Designing an antibody against a D-alanyl carrier protein

A helical methionine, with a leucine and glutamates for neighbors, marks this site on the D-alanyl carrier protein from Lachnospiraceae, possibly one domain of the full protein. The binder is an antibody Fv with heavy and light chains. All structures and binding effects described here are computed, not measured.

Target: MKEDILEILAELCEDEVVKEEEDVELFESGLLDSMAYLELLMEIETRLGITISPSEVSKDDINTPAKFVEFVMNKA

Starting design: VH: EVKLVESGGGLVKPGGSLKLSCAASGFTSDDNLMSWVRQTPEKRLEWVATILEVLDFTYSLDSVKGRFTFFRDNARNTLYLQMSSLRSEDTAMYFCSRHLDIFTLAYWGQGTLVTVSS VL: DVLMTQTPLSLPVGLGDQASISCRSSQSLLYRSGIIYIEWYLQKPGQSPKLLIYKVSERYSGVPDRFSGSGSGTDFTLKISRVEAEDLGVYYCFQMNFKHHTFGGGTKLEIK

A model of the two together, with the target as the first chain:
Amino acid sequence: MKEDILEILAELCEDEVVKEEEDVELFESGLLDSMAYLELLMEIETRLGITISPSEVSKDDINTPAKFVEFVMNKA
Amino acid sequence: EVKLVESGGGLVKPGGSLKLSCAASGFTSDDNLMSWVRQTPEKRLEWVATILEVLDFTYSLDSVKGRFTFFRDNARNTLYLQMSSLRSEDTAMYFCSRHLDIFTLAYWGQGTLVTVSS
Amino acid sequence: DVLMTQTPLSLPVGLGDQASISCRSSQSLLYRSGIIYIEWYLQKPGQSPKLLIYKVSERYSGVPDRFSGSGSGTDFTLKISRVEAEDLGVYYCFQMNFKHHTFGGGTKLEIK
Repeated sequence: MKEDILEILAELCEDEVVKEEEDVELFESGLLDSMAYLELLMEIETRLGITISPSEVSKDDINTPAKFVEFVMNKA
Repeated sequence: EVKLVESGGGLVKPGGSLKLSCAASGFTSDDNLMSWVRQTPEKRLEWVATILEVLDFTYSLDSVKGRFTFFRDNARNTLYLQMSSLRSEDTAMYFCSRHLDIFTLAYWGQGTLVTVSS
Repeated sequence: DVLMTQTPLSLPVGLGDQASISCRSSQSLLYRSGIIYIEWYLQKPGQSPKLLIYKVSERYSGVPDRFSGSGSGTDFTLKISRVEAEDLGVYYCFQMNFKHHTFGGGTKLEIK
């Protein structure tokens, strides 16, 4: 569900802006780095039961909160 | 049989360069994470870097950032470590490892020795 | 960086004895996630490290059930219930909860 995905994303970015600005660029802004991305995938699996392999997406598929939410919800 | 083989180590002067290879075989999946770990002469183990298949998802020790470049040749199933501006503290046995999952280093090669000495 | 401190540095034991190795982190590994990524490795002379335990207590495939891991927060333990000659070597703990990922300094298990 969308709200849970955004909460996890905000926790990993350590910034609530990702819940408010659905088109903010996550990687170029420095909100999310490579290790935080890996942690995000583990948290999505642990909390939501959705498995995403690190190599099955590119940064362009998930580089905004809106895109990430859409990607995860399509895997559900 | 799952196998990782490192190569490319040798003796080099400070400021020099080396390119290490990690050849993987016996794996049926292409999408696993890889890491480099080094062991100093004092037998301390140090994680060096973790590499995703895409270059944008690589992270490493700050002390090697800008000096070590990591890249993968998927056609050869080989991970490379290009080292430059080498220092004496980079002297170590360099292992590559393939992850079982995101945060578990399960498969290890035999290592390749890098010696940085005047 | 998270410092991982192992004790003892050297552990002489008799065959068939229990061995216990401690690993302490300089800060709690319970952070944003409830998952602790602590691993234990055995390195025999002339070999690469071999994974024994991951996620604190999960035995890797093929590892005998005499090996067990436990702990939480900052304190982690590897136990060997009945030491065999093949268990000799240096044991390392490793954390992946924080960048930079860090190993303990090692514990040498030796038969007295």

Residues are numbered sequentially along each chain, not by an antibody scheme. That methionine is target M42. At the start, heavy CDR-H3 and light CDR-L1 meet around it, while heavy CDR-H2 reaches toward target F27, Y37 and K59. Each mutant is compared with the parent, the best design up to that point.

What does light Y37L do in CDR-L1, where the tyrosine rests against target M42? The edit is predicted to be helpful, and this mutant becomes the parent. Leucine keeps the contact, and light I35 now reaches target M42 too. A compact hydrophobic side chain probably fits the methionine well while leaving room for its neighbors.

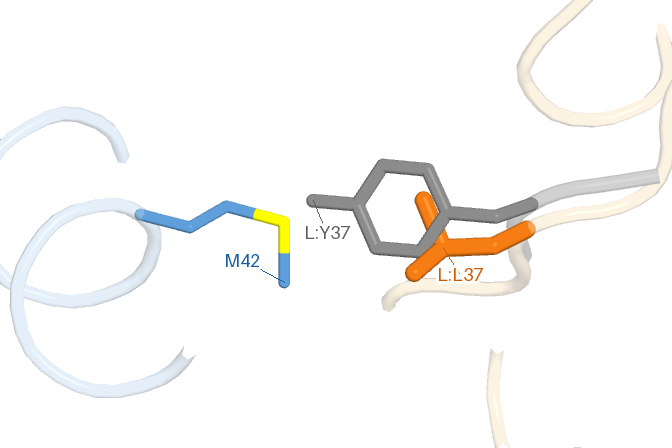
Light Y37L beside target M42, with the old side chain in gray, the new one in orange and the target in blue. These views use one predicted model apiece and draw its polar contacts as dashes; only those that persist from model to model count as bonds in the text.

How does heavy F57Y fare in CDR-H2, where the phenylalanine touches target F27, S34, Y37 and K59? It is predicted to be harmful and is dropped. The tyrosine gains target D33 but loses target Y37, and farther away the hydrogen bond from light S33 to target E43 disappears. The added hydroxyl may shift the ring within a partly aromatic patch.

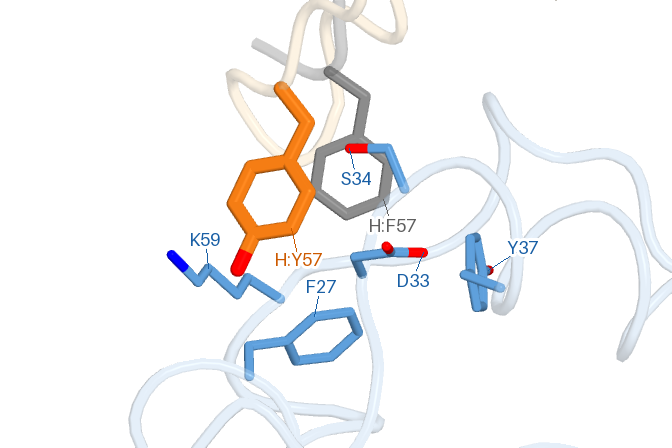
Heavy F57Y with target F27, D33, S34, Y37 and K59.

What comes of heavy L33E + heavy L52S + light R32W? In the parent, heavy L33 touches target L38, heavy L52 touches target P54 and S55, and light R32 forms a salt bridge with target E14. The combination is predicted to be severely damaging, so the parent stays. The mutant cannot be placed reliably on the target. Making the leucines polar and removing the positive charge could each contribute, but their effects cannot be separated.

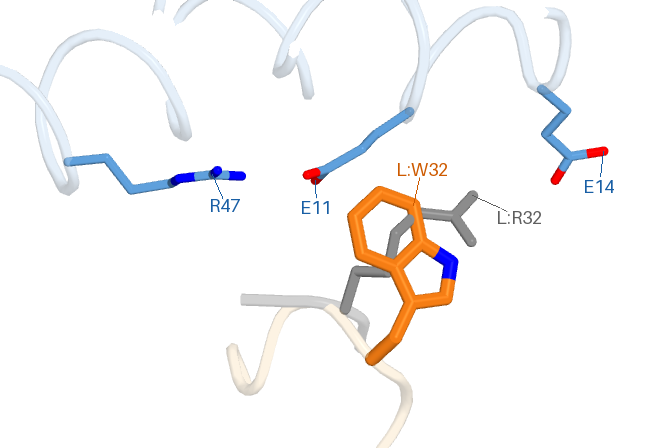
Light R32W, with the mutant laid onto the parent's pose, near target E11, E14 and R47.

What about light L37Y + light F98S, where the leucine meets target M42 and the CDR-L3 phenylalanine only grazes target M35? This pair is computed to be strongly unfavorable and is discarded. Both new residues keep those contacts, but light I35 leaves target M42 and heavy F103 leaves target E39. The tyrosine undoes the earlier gain, and the lost phenylalanine may have supported the surrounding loops.

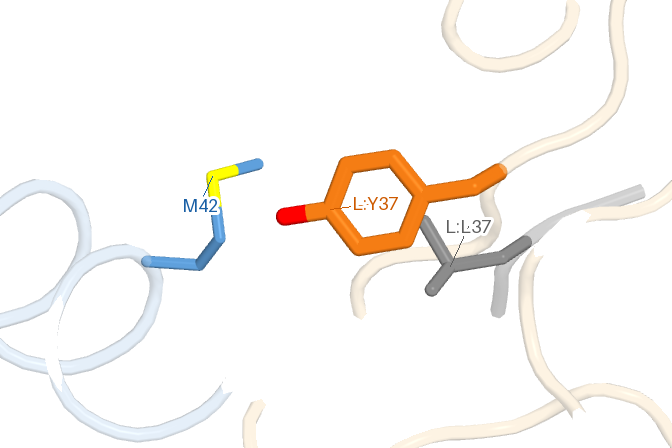
Light L37Y beside target M42.

What follows from heavy L52I + heavy F103I + light R32N? Heavy L52 lies against target P54 and S55, heavy F103 in CDR-H3 spans target M35, L38, E39 and M42, and light R32 pairs with target E14. The set is predicted to diminish binding sharply and is not kept. No dependable pose emerges. Losing a central ring together with a salt bridge is a plausible cause, though no single edit can be blamed.

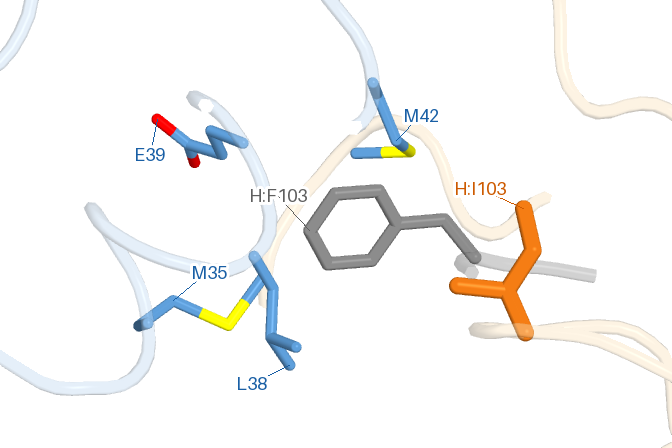
Heavy F103I with target M35, L38, E39 and M42.

How does the design respond to heavy D31L + heavy I102H + light R32K? Heavy D31 brushes target S55, heavy I102 sits among target L38, L41, M42 and P54, and light R32 has its salt bridge to target E14. The mutant is predicted to be harmful, leaving the parent in place. The histidine gives up target L38 but hydrogen-bonds to the backbone of target I52. The new leucine finds no lasting partner, and the lysine merely skims target E11. The new hydrogen bond may not repay the lost salt bridge and a more polar ring in a hydrophobic patch.

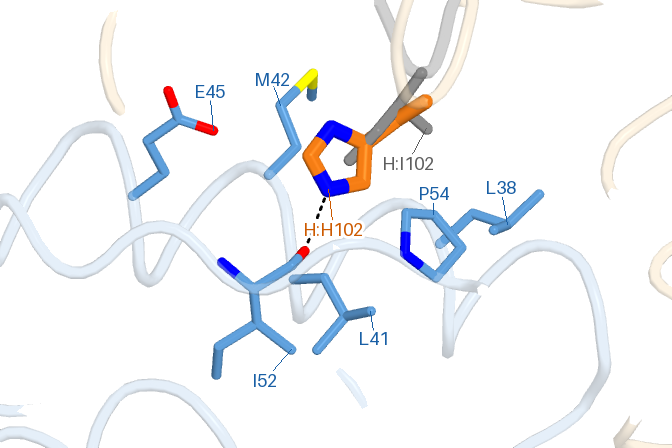
Heavy I102H with target L38, L41, M42, E45, I52 and P54.

What happens with heavy D31F + light N97D, given that heavy D31 only brushes target S55 and light N97 lies at the fringe of target M35 and E39? The pair is predicted to be highly damaging and is set aside. The phenylalanine makes no more contact than before, light D97 has no stable partner, and heavy F103 loses target L38 and E39. A negative charge near target E39 may disturb the center of the interface, although either edit could be responsible.

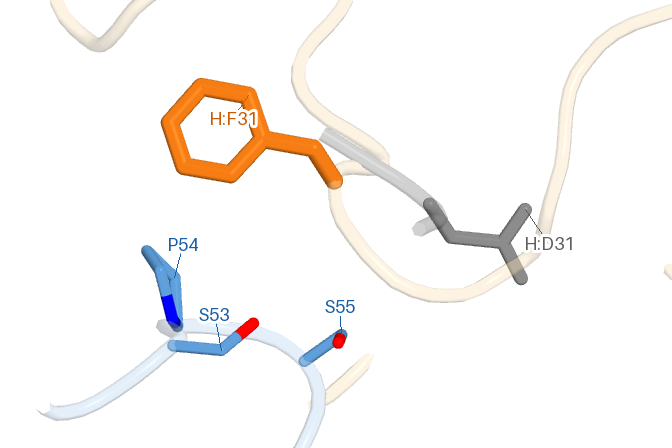
Heavy D31F with target S53, P54 and S55.

What does light L37M do to the position facing target M42? It is computed to be unfavorable, and leucine stays. Methionine touches the same residue, so the contacts do not explain the difference. Leucine's shorter, branched shape may simply fit better.

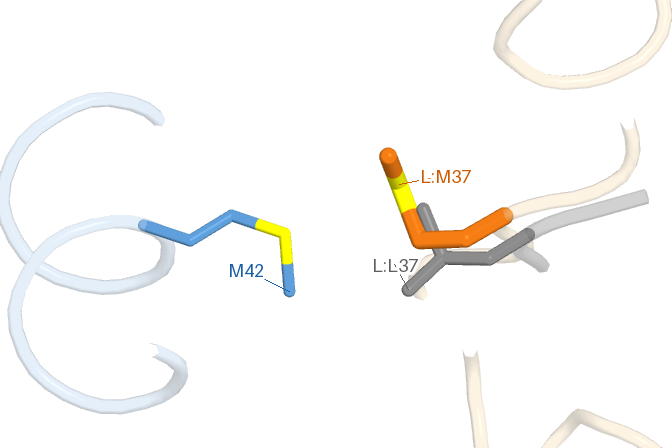
Light L37M beside target M42.

And heavy L55M, where the CDR-H2 leucine touches target Y37, V57 and S58? This edit is predicted to boost binding and is carried forward. Methionine keeps those partners and extends to target K59 and I62, with a backbone hydrogen bond to K59. At target M35, light K99 comes into contact as heavy F103 withdraws. The longer, flexible side chain probably reaches hydrophobic surface that leucine cannot.

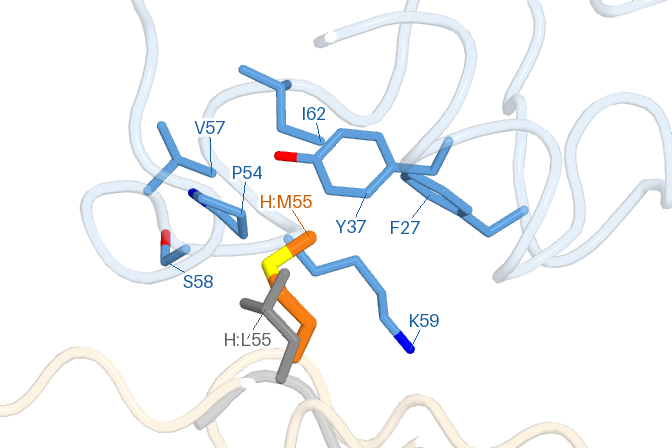
Heavy L55M with target F27, Y37, P54, V57, S58, K59 and I62.

What is the effect of heavy M55Q + light Y31N, replacing that methionine and a tyrosine that lies against target E39 and M42? Together they are predicted to diminish binding, and neither is kept. The glutamine makes no lasting contact, while the asparagine hydrogen-bonds to target E43. Heavy D56 now meets target K59, and the backbone of heavy T58 bonds to target S34. These gains apparently fail to replace the lost hydrophobic packing.

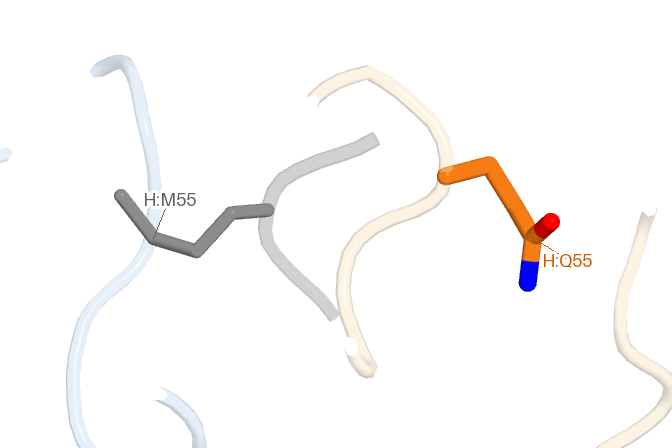
Heavy M55Q, with the parent laid onto the new pose and no target residue close enough to draw.

How does light N97L fare, at an asparagine only faintly in touch with target M35 and E39? It is predicted to be harmful, so the parent is unchanged. Leucine finds no steady partner. Heavy N32 and L33 gain contacts with target S55 and P54 respectively, but heavy M55 loses target I62 and light I35 loses target T46. The asparagine's neutral amide may help hold the loops in position.

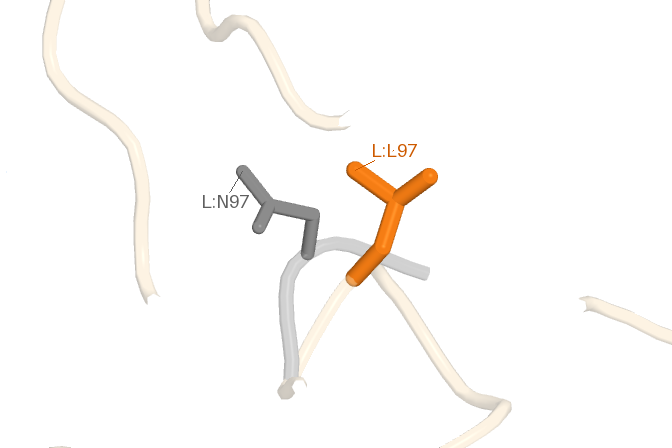
Light N97L, with no target residue close enough to draw.

What does light L37Y do at target M42 now that the parent carries heavy M55? The edit is computed to be unfavorable and is dropped. Tyrosine still touches target M42. Light Y31 gains a hydrogen bond to target E14, light R32 trades target E11 for a salt bridge with target E39, and heavy F103 replaces light K99 at target M35. These mixed shifts offer no clear explanation, though the ring may be too bulky here.

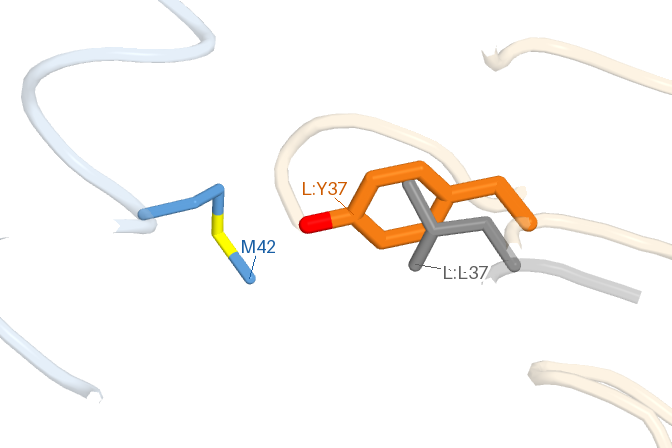
Light L37Y beside target M42.

What results from heavy F57M + light S33T + light I35V? Heavy F57 touches target F27, S34, Y37 and K59. Light S33 hydrogen-bonds to target E43, and both it and light I35 touch target T46. The trio is predicted to be advantageous and forms the new parent. The methionine retains target F27, S34 and Y37, the threonine rests against target E39, M42 and E43, and the valine meets target M42 and T46. Light R32 leaves target E11 and gains a salt bridge to target E39. Closer packing around target M42 is a likely benefit, but the credit belongs to the group.

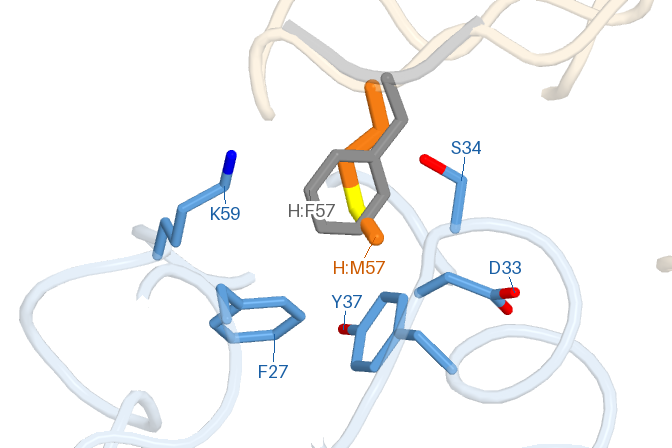
Heavy F57M with target F27, D33, S34, Y37 and K59.

How does light L37Y fare when the leucine shares target M42 with light T33 and V35? It is predicted to be damaging, and leucine remains. Tyrosine holds its own contact, but both neighbors lose theirs with target M42. This supports the inference that the large ring crowds the loop.

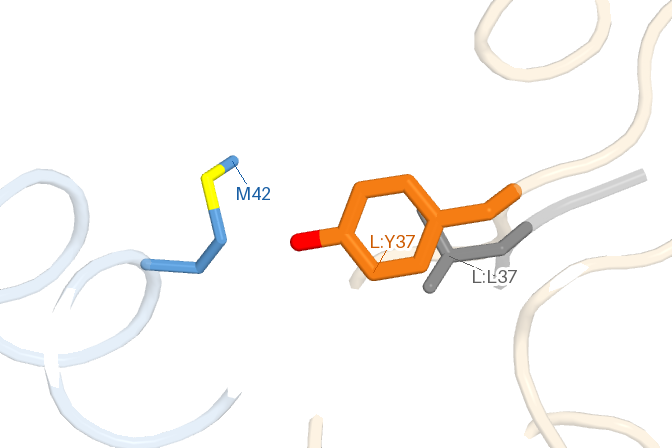
Light L37Y beside target M42.

What does light N97D do alone, at the edge of target M35 and E39? It is predicted to diminish binding greatly and is rejected. The aspartate makes no stable contact. Light F98 gains target E39, but heavy F103 loses it and light T33 loses target M42. Since leucine also fares poorly here, the amide itself seems useful, and repulsion from target E39 could explain aspartate's larger cost. This edit may also account for much of the loss seen when it accompanies heavy D31F.

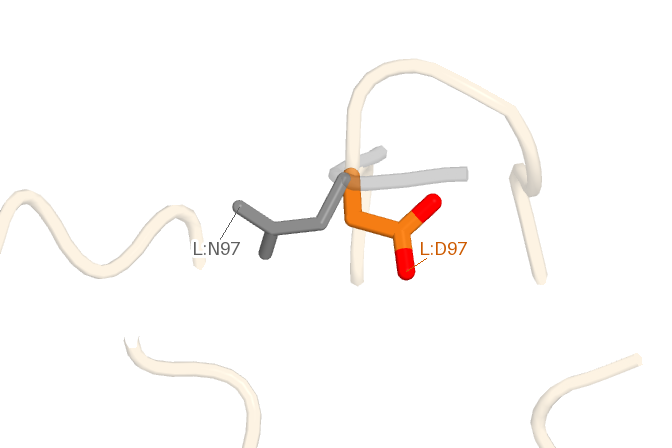
Light N97D, with no target residue close enough to draw.

What about heavy F103N + light Y31F + light V35S? Here heavy F103 covers target L38, E39 and M42, light Y31 grazes target E14, and light V35 touches target M42 and T46. The mutant is computed to be very unfavorable and goes no further. The asparagine only skims target M42, light F31 has no steady partner, and the serine is left with a hydrogen bond to target T46. Light T33 also leaves target M42. Stripping hydrophobic cover from that methionine is the likely problem, though the edits are not tested separately.

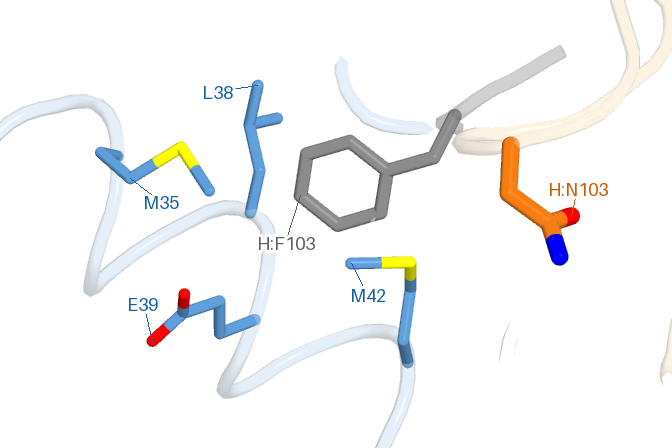
Heavy F103N with target M35, L38, E39 and M42.

What do heavy I102F + light M96Q do, where the isoleucine sits among target L38, L41, M42 and P54 and the CDR-L3 methionine just brushes target M35? The pair is predicted to be helpful and is kept. Phenylalanine gives up target L38 but retains the others, while glutamine stays marginal to target M35. A broad nonpolar ring may fill this patch better, but the contacts do not show which edit matters.

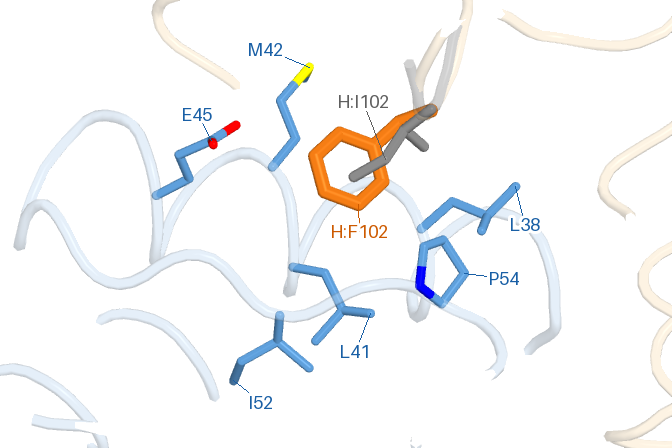
Heavy I102F with target L38, L41, M42, E45, I52 and P54.

That mutant is the best design overall, predicted to bind far better than the start and with a confidently modelled interface. It carries heavy L55M + F57M + I102F and light S33T + I35V + Y37L + M96Q.

Final design: VH: EVKLVESGGGLVKPGGSLKLSCAASGFTSDDNLMSWVRQTPEKRLEWVATILEVMDMTYSLDSVKGRFTFFRDNARNTLYLQMSSLRSEDTAMYFCSRHLDFFTLAYWGQGTLVTVSS VL: DVLMTQTPLSLPVGLGDQASISCRSSQSLLYRTGVILIEWYLQKPGQSPKLLIYKVSERYSGVPDRFSGSGSGTDFTLKISRVEAEDLGVYYCFQQNFKHHTFGGGTKLEIK

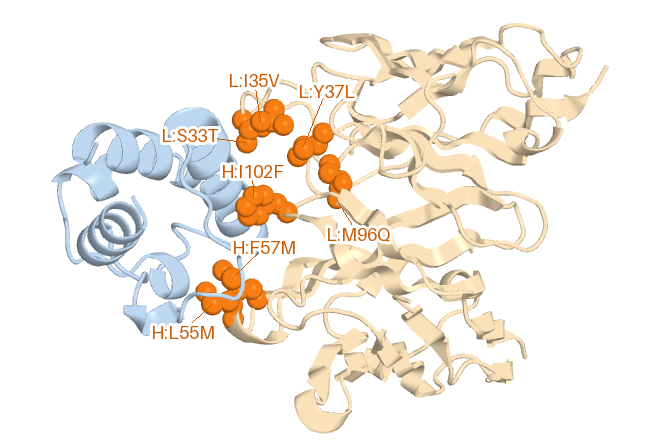
The whole final complex, with the target in pale blue, the binder in pale orange and the side chains that differ from the start as orange spheres.

What does this target want from a binder? The predictions favor close, mostly hydrophobic cover for target M42 and its neighbors M35, L38, L41 and P54. Heavy F102 and F103 supply rings on one side, with compact light T33, V35 and L37 on the other. In CDR-H2, they favor methionine at heavy 55, reaching target Y37, V57, S58 and K59, and accommodate another at heavy 57 against target F27, S34 and Y37. At the acidic rim, light R32 pairs with target E14 and E39. Every mutant replacing it or heavy F103 is predicted to fare worse, though always with other edits present.

The predictions argue against tyrosine or methionine at light 37, tyrosine at heavy 57, and combinations that trade hydrophobic contacts for polar side chains. They also favor keeping the neutral asparagine at light 97, where leucine is costly and aspartate much more so, despite how little that position touches the target.